# Substitutions in a helical minibinder against a bacterial MmcQ/YjbR family protein

The starting design is a 71-residue minibinder that lays its second and third helices across a loop-rich face of its target, a bacterial DNA-binding protein of the MmcQ/YjbR family.

Target sequence: MKRSDVEKYIKEKFDILGEQIFPKYPKFSVFRHKNNKKWFALLMQLSASKLGLESDEMIEVLNLKCSPDLAMVLVDERQIFKAYHMNKKHWISINLNSKISQKTVFNLIEESFSLSK

Starting design: SIIVEILRGYNKKQLEEMQSDFNDAADEAYESVLIMESYTGDEKLADRMIAPLQAVSDFMTDPFTEVLAEQ

In silico complex, binder last:
Amino acid sequence: MKRSDVEKYIKEKFDILGEQIFPKYPKFSVFRHKNNKKWFALLMQLSASKLGLESDEMIEVLNLKCSPDLAMVLVDERQIFKAYHMNKKHWISINLNSKISQKTVFNLIEESFSLSK
Amino acid sequence: SIIVEILRGYNKKQLEEMQSDFNDAADEAYESVLIMESYTGDEKLADRMIAPLQAVSDFMTDPFTEVLAEQ
């Protein structure tokens, strides 16, 4: 799944554009609620080793809010990980270069958006 | 633990609101560390700041999870 698919879905579903507020990380993009400015999605380009994988390839990673109960079921250390650079208790990291389905990713984006309201 | 005993004195709604408030404050701290890293390029400093943030988050969150699971 490509980062552009994520950007397009969030724009179409919520009318929200990513913000590039990371000067030394120009490929990082954050998505915020319009009313309270809370972060609900963060797109990153990371070395796979940052997620604990045995590779240094650069991958596309999406951080989303997730309830602790759902995160416990979802984290498989393959497609979905405890979050990088966010509170591992209620954020997850999704490897977009994995075989994860677009439908699963879009459902998780909607869940994160709902948790942030 | 003493935190668990204290939290058992609150109802489910109170515990959920307390946990939500803590999570919001913790999220702002993580966001600030990432923004700082993105300006300085200092990954080692960011890693050093995140480790205690996660430790505090675990210390404060684990008792909530335990008590809420008893509900």
């Amino acid at each position: 799944m490509k980062r552009s698919d994520v950007e397009k879905y969030i724009k179409e579903k919520f009318d929200i554009l990513g913000e590039q507020i990371f000067p030394k990380y120009p490929k990082f993009s954050v998505f915020r609620h319009k009313n309270n400015k809370k972060w609900f999605a963060l797109l990153m380009q990371l070395s796979a080793s940052k997620l604990g994988l045995e590779s240094d390839e650069m991958i596309e990673v999406l951080n989303l809010k997730c309830s602790p109960d759902l995160a416990m079921v979802l984290v498989d250390e393959r497609q979905i990980f405890k979050a990088y650079h966010m509170n591992k208790k209620h954020w997850i990291s999704i490897n977009l270069n994995s075989k994860i389905s677009q439908k699963t990713v879009f459902n998780l984006i909607e869940e994160s958006f709902s948790l942030s309201k | 633990s003493i935190i668990v005993e204290i939290l058992r004195g609150y109802n489910k709604k109170q515990l959920e609101e307390m946990q939500s408030d803590f999570n919001d404050a913790a999220d702002e701290a993580y966001e600030s560390v990432l923004i700082m890293e993105s300006y300085t390029g200092d990954e080692k400093l960011a890693d050093r700041m995140i480790a205690p943030l996660q430790a505090v988050s675990d210390f404060m969150t684990d008792p909530f999870t335990e008590v809420l699971a008893e509900q």

Along helix 2, the binder's N23 meets target H90, while D24 and D27 form salt bridges with target K38 and K65. Binder Y30 rests on the target loop H85 to N87, and L34, I35 and S38 cover an aromatic patch made by target F22, Y25 and W39. From helix 3, Q54 hydrogen-bonds to target N87 and the K88 backbone, and E43 and D62 pair with target K50 and K89.

All structures and effects on binding here are computed, so they are plausible guesses rather than measurements. Each variant is built on, and compared with, the best design so far.

## Y30H

Placed in the starting design, Y30H leaves predicted binding where it was. The smaller ring, midway along helix 2, keeps target M86 and N87 but loses H85, and binder E31 now touches M86 too. The H85 contact seems dispensable here.

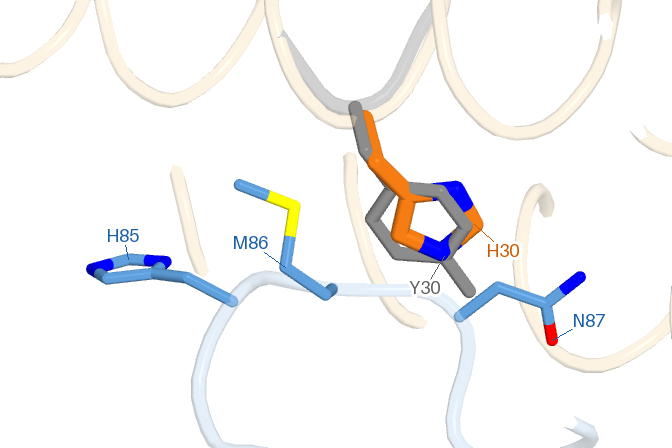
Y30H beside target H85, M86 and N87, with the old side chain gray, the new one orange and target residues blue. Throughout, dashed lines are the polar contacts of just the one model drawn; a bond that most other predictions lack is treated as absent in the text.

## L34M

Variant L34M is predicted to preserve affinity. The leucine lies against target F22 and W39; methionine keeps F22 and trades W39 for L42 and H85, while binder D47 gains a hydrogen bond to H85. This looks like an even exchange between hydrophobic side chains.

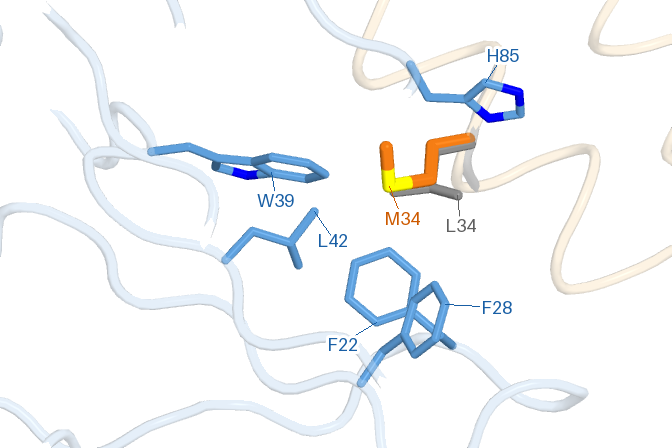
L34M among target F22, F28, W39, L42 and H85.

## D24F+E37N

With D24F+E37N, modelled binding appears unaffected. Phenylalanine gives up the salt bridge and only grazes target K38, while asparagine keeps the hydrogen bond to target Y25 but not the one to H85. Binder E16 also comes close to the like-charged target D69. Neither lost bond seems essential.

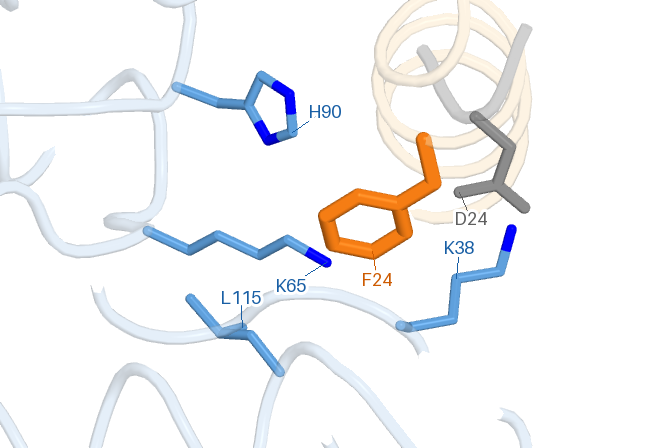
D24F with target K38, K65, H90 and L115.

## D62S

The D62S variant is expected to keep the affinity of the starting design. Serine removes the salt bridge from helix 3 to target K89 and makes no lasting contact of its own. Ion pairs exposed to water often contribute little, which may be the case here.

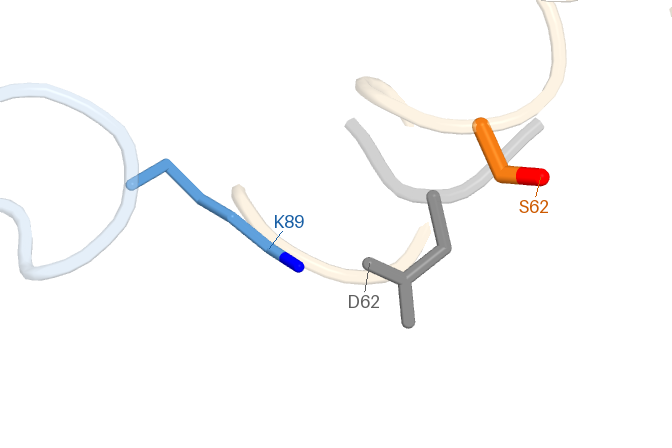
D62S and target K89.

## E31I+S38L

Introduced together, E31I+S38L severely impair predicted binding. Beforehand, E31 leans on target W39, and S38 nestles against target F22 and Y25, its backbone hydrogen-bonded to that of K24. The variant cannot be placed reliably on the target, so there are no new contacts to read. Leucine may be too bulky for so close an approach, but E31I could also be responsible.

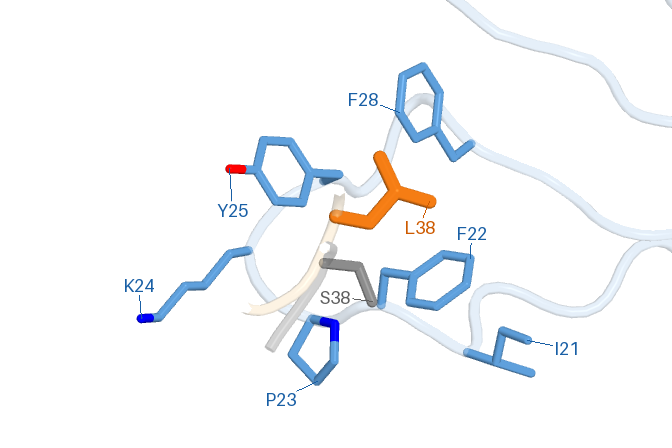
S38L with target residues I21 to Y25 and F28.

## Y30V

As for Y30V, computed binding stays where it was. Valine touches only M86 of the target loop. Elsewhere, binder D27 gains a hydrogen bond to target N87 and L34 reaches target Y25, while E37 and D62 lose their bonds to target H85 and K89. Position 30 apparently does not need a ring.

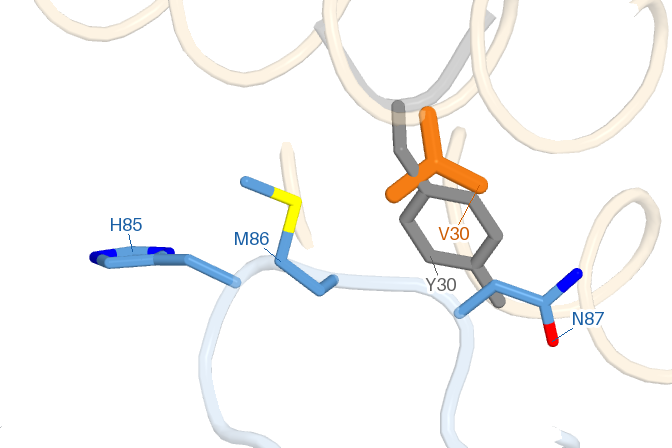
Y30V beside target H85, M86 and N87.

## D27H+D58Y

D27H+D58Y shifts predicted binding sharply for the worse. D27 pairs with target K65 and hydrogen-bonds to H90 and W91, whereas histidine merely brushes this site. On helix 3, tyrosine lies against target K89 as D58 did, and binder Q54 swaps its bond to target N87 for one to the M86 backbone. Losing the well-connected carboxylate at 27 is the likelier cause, although neither substitution is tested alone.

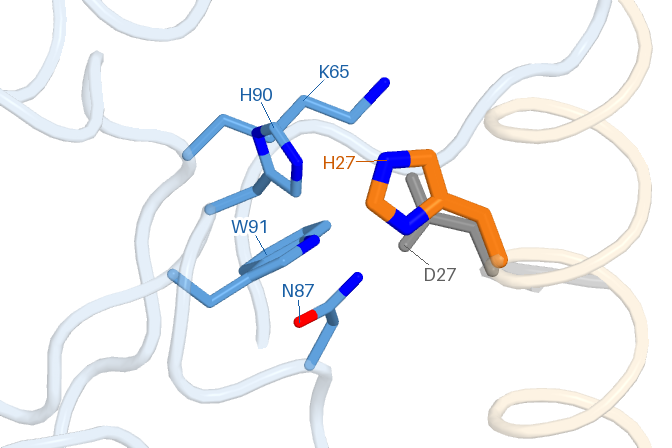
D27H with target K65, N87, H90 and W91.

## S38R+D58N

Variant S38R+D58N is predicted to lower affinity greatly. It yields no trustworthy complex, so the fate of the serine's contacts with target F22, K24 and Y25, and the aspartate's with K89, is unknown. A long, positive arginine would plausibly fit poorly against that lysine-bearing aromatic loop, though D58N also removes a negative charge beside K89.

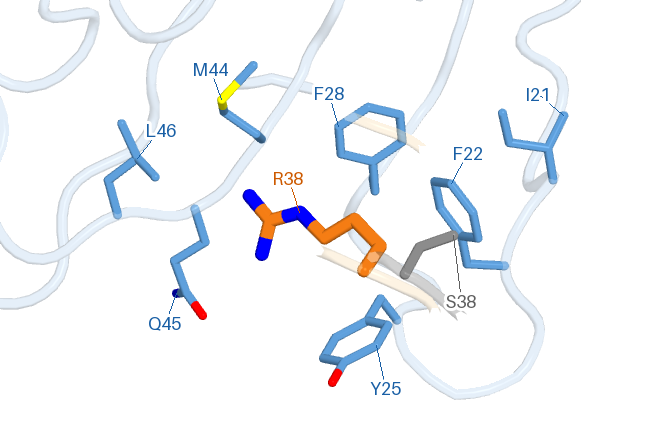
S38R with target I21, F22, Y25, F28 and M44 to L46.

## Q19Y

In the presence of Q19Y, modelled binding appears enhanced. The glutamine, early in helix 2, has no consistent partner. Tyrosine both lies against target H90 and hydrogen-bonds to it, and binder N23, a turn away, gains its own bond to H90. The ring and hydroxyl seem to extend the interface at its edge. Q19Y is carried forward as the best design so far.

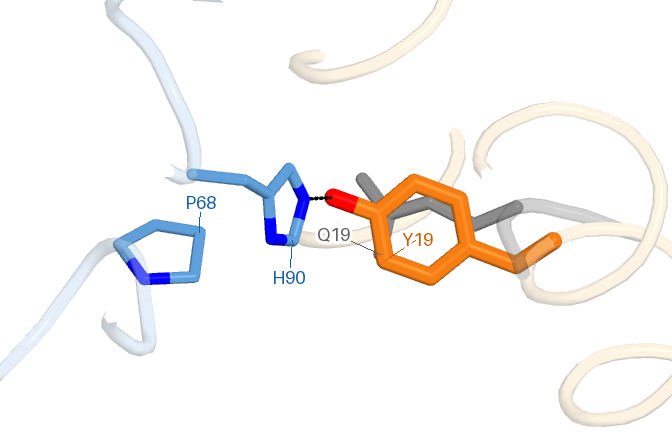
Q19Y with target P68 and H90.

## E17A+Y30F

The E17A+Y30F variant is expected to match the affinity of the Q19Y design. Binder position 17 makes no steady contact either way. In this background Y30 touches target M86 and N87, and phenylalanine does the same. Binder S57 gains a hydrogen bond to N87, while D62 loses its salt bridge to target K89.

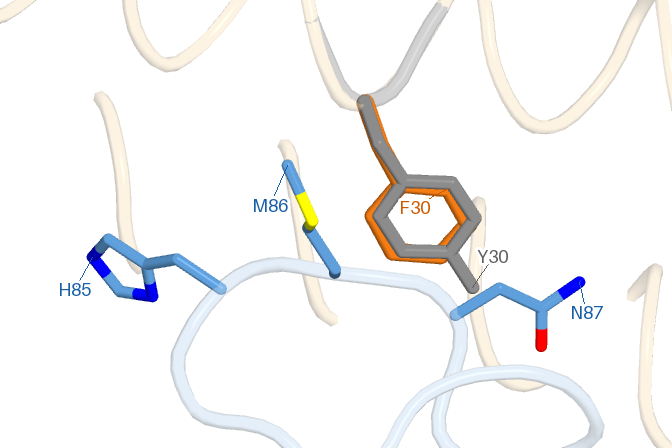
Y30F beside target H85, M86 and N87.

## Y30A+A46D

When introduced into this binder, Y30A+A46D impairs predicted binding. Alanine abandons target M86 and N87, leaving a backbone hydrogen bond to H85. On helix 3, aspartate bonds to and presses against H85, which A46 hardly reached. Binder L34 and I35 gain contacts and D62 loses its salt bridge. Uncovering M86 could explain the setback, as could the cost of stripping water from the new carboxylate.

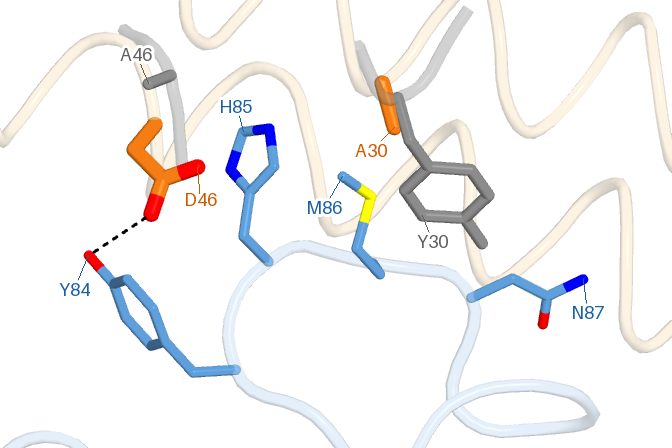
Y30A+A46D with target Y84, H85, M86 and N87.

## Q54A

With Q54A, computed binding gets worse. The glutamine reaches from helix 3 to bond with target N87 and the K88 backbone, and alanine loses touch with the target. A new contact between binder L34 and target H85 does not compensate. As a lone substitution, this is good evidence that the glutamine's reach and hydrogen bonds matter.

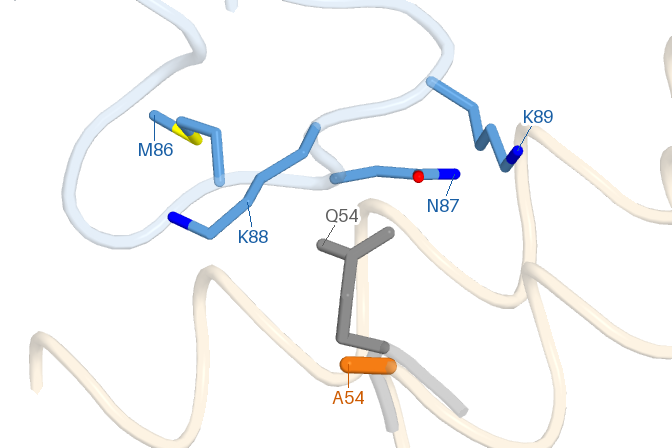
Q54A facing target M86 to K89.

## T40S+Q54V

Placed in the best design so far, T40S+Q54V gives a strongly unfavorable shift in predicted binding. At the end of helix 2, serine gains a backbone hydrogen bond to target K24, which threonine only skimmed. Valine, like alanine, loses all the glutamine's contacts. Binder I50 also leaves target H85, and target K89 switches its salt bridge from D62 to D58. The missing amide probably explains part of the drop; valine's poor fit in helices, or T40S, may add to it.

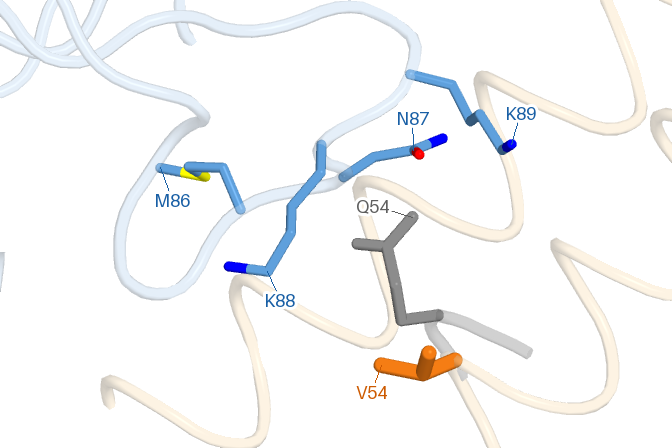
Q54V facing target M86 to K89.

## S38E+G41Q

Variant S38E+G41Q is modelled as affinity-lowering. Glutamate stays against target F22 and Y25 and bonds to the K24 backbone, and glutamine, in the loop after helix 2, lies on K24 where glycine scarcely reached. Despite some gains nearby, binder L34 and I35 both come off target W39, and E37 loses its packing with target Y25. The larger residues may be levering the helix out of its seat.

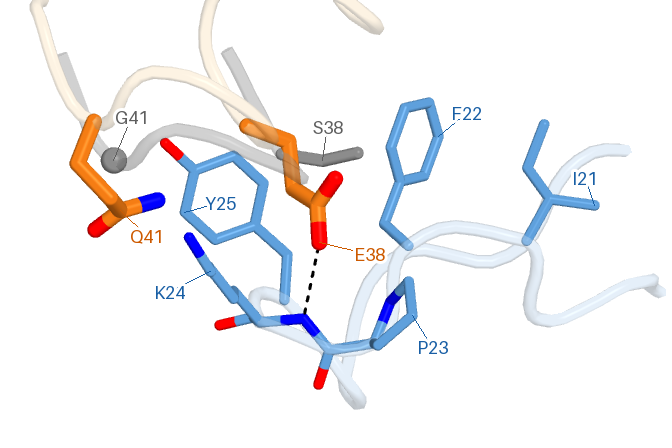
S38E+G41Q along target I21 to Y25.

## Y30F

With Y30F alone, predicted binding appears unchanged. The ring still covers target M86 and N87, binder L34 and E37 gain contact with target H85, and S57 bonds to target N87. The tyrosine hydroxyl seems to offer no net benefit.

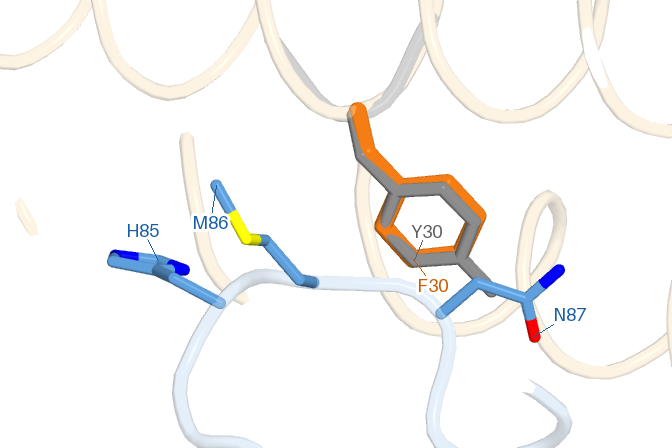
Y30F with target H85, M86 and N87.

## Y30F+E31Q

The Y30F+E31Q variant is expected to keep the affinity of the best design so far. Phenylalanine retains target M86 and N87, and glutamine leans on target W39 as glutamate did, with some reshuffling around target H85. The W39 contact therefore seems not to need a charge.

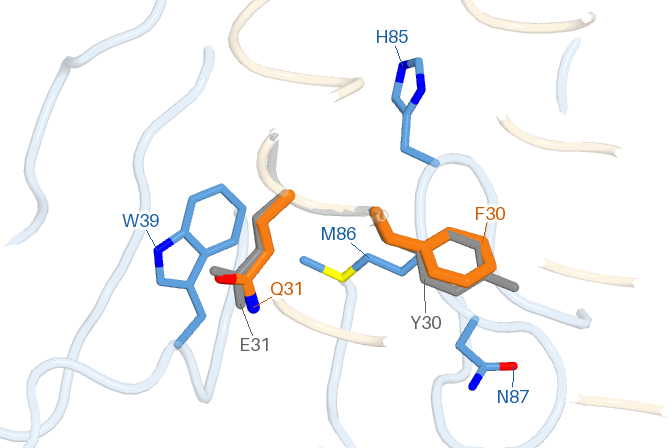
Y30F+E31Q with target W39, H85, M86 and N87.

## N23Q+Y30F

Introducing N23Q+Y30F has no appreciable effect on predicted binding. The longer amide still touches target H90 but loses the hydrogen bond, and phenylalanine again sits on target M86 and N87. With binder Y19 also holding H90, the bond from position 23 may be redundant.

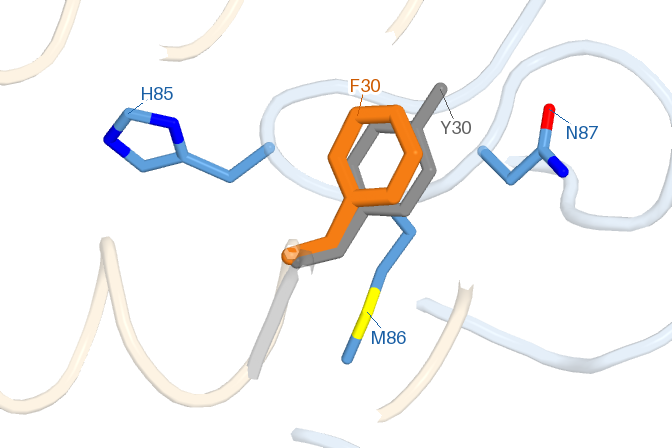
Y30F near target H85, M86 and N87.

## I50R+S57A

When it comes to I50R+S57A, computed binding gets better. Both lie on helix 3. Arginine rests on target H85 as isoleucine did, and alanine, like serine, only grazes target N87, now brushing K89 as well. Binder Y30 and L34 gain contact with H85, and L34 with target Y25, while E37 loses its bond to H85. Alanine may steady the helix and arginine may favor closer packing around H85, but the contacts do not reveal which matters. Both are carried forward.

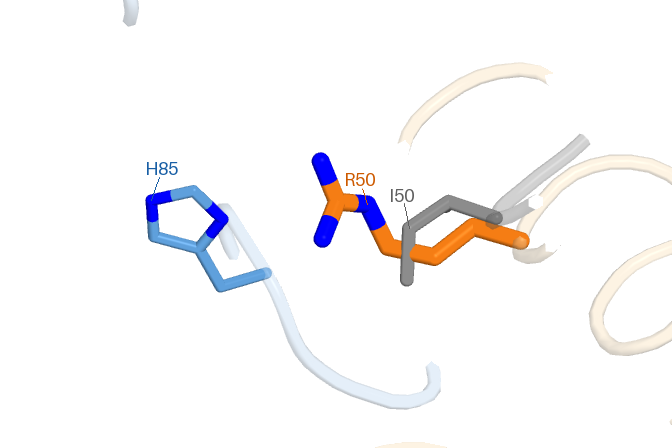
I50R beside target H85.

## N23S+T40E

Added to the best design so far, N23S+T40E shifts predicted binding very unfavorably. Previously N23 touches and bonds to target H90, and T40 just reaches target K24. The variant has no dependable placement, so contacts cannot explain the loss. Serine may be too short to cover H90, or glutamate may disturb the end of helix 2.

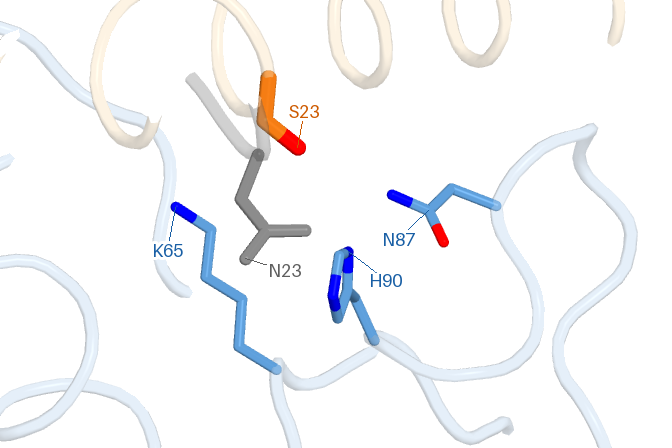
N23S with target K65, N87 and H90.

## Q19Y+I50R+S57A

The best design overall carries Q19Y+I50R+S57A. It is predicted to bind far better than the start, with a confidently modelled interface.

Final design: SIIVEILRGYNKKQLEEMYSDFNDAADEAYESVLIMESYTGDEKLADRMRAPLQAVADFMTDPFTEVLAEQ

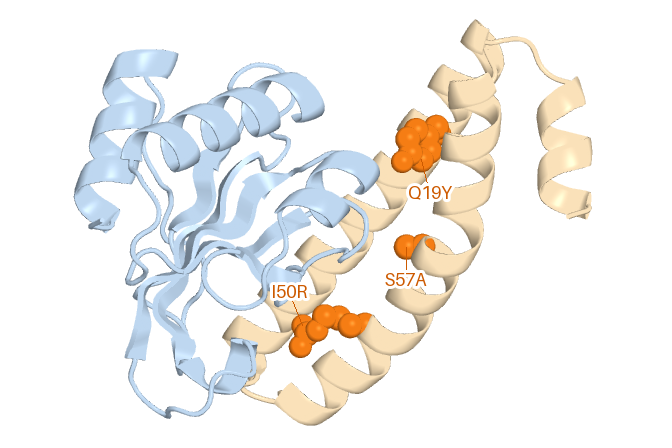
The final complex, with the target pale blue, the binder pale orange and the side chains of Q19Y+I50R+S57A as orange spheres.

## What this target wants from a binder

The predictions favor a binder that grips the target loop from H85 to H90 while lying close against the aromatic patch. On the polar side, they favor glutamine at binder position 54 for target N87 and K88, tyrosine at 19 for target H90, and probably aspartate at 27 for target K65 and W91. Either amide serves at 23. Leucine or methionine at 34 suits target F22, and arginine at 50 with alanine at 57 is favored as a pair.

There is latitude at binder position 30, where tyrosine, phenylalanine, histidine and valine all keep contact with target M86, and the charges at 24, 31, 37 and 62 each appear replaceable. The predictions argue against short nonpolar residues at 54. More tentatively, because these changes come only in pairs, they argue against replacing D27, shrinking position 30 to alanine or 23 to serine, and putting a large side chain at 38, where serine lets the two backbones meet.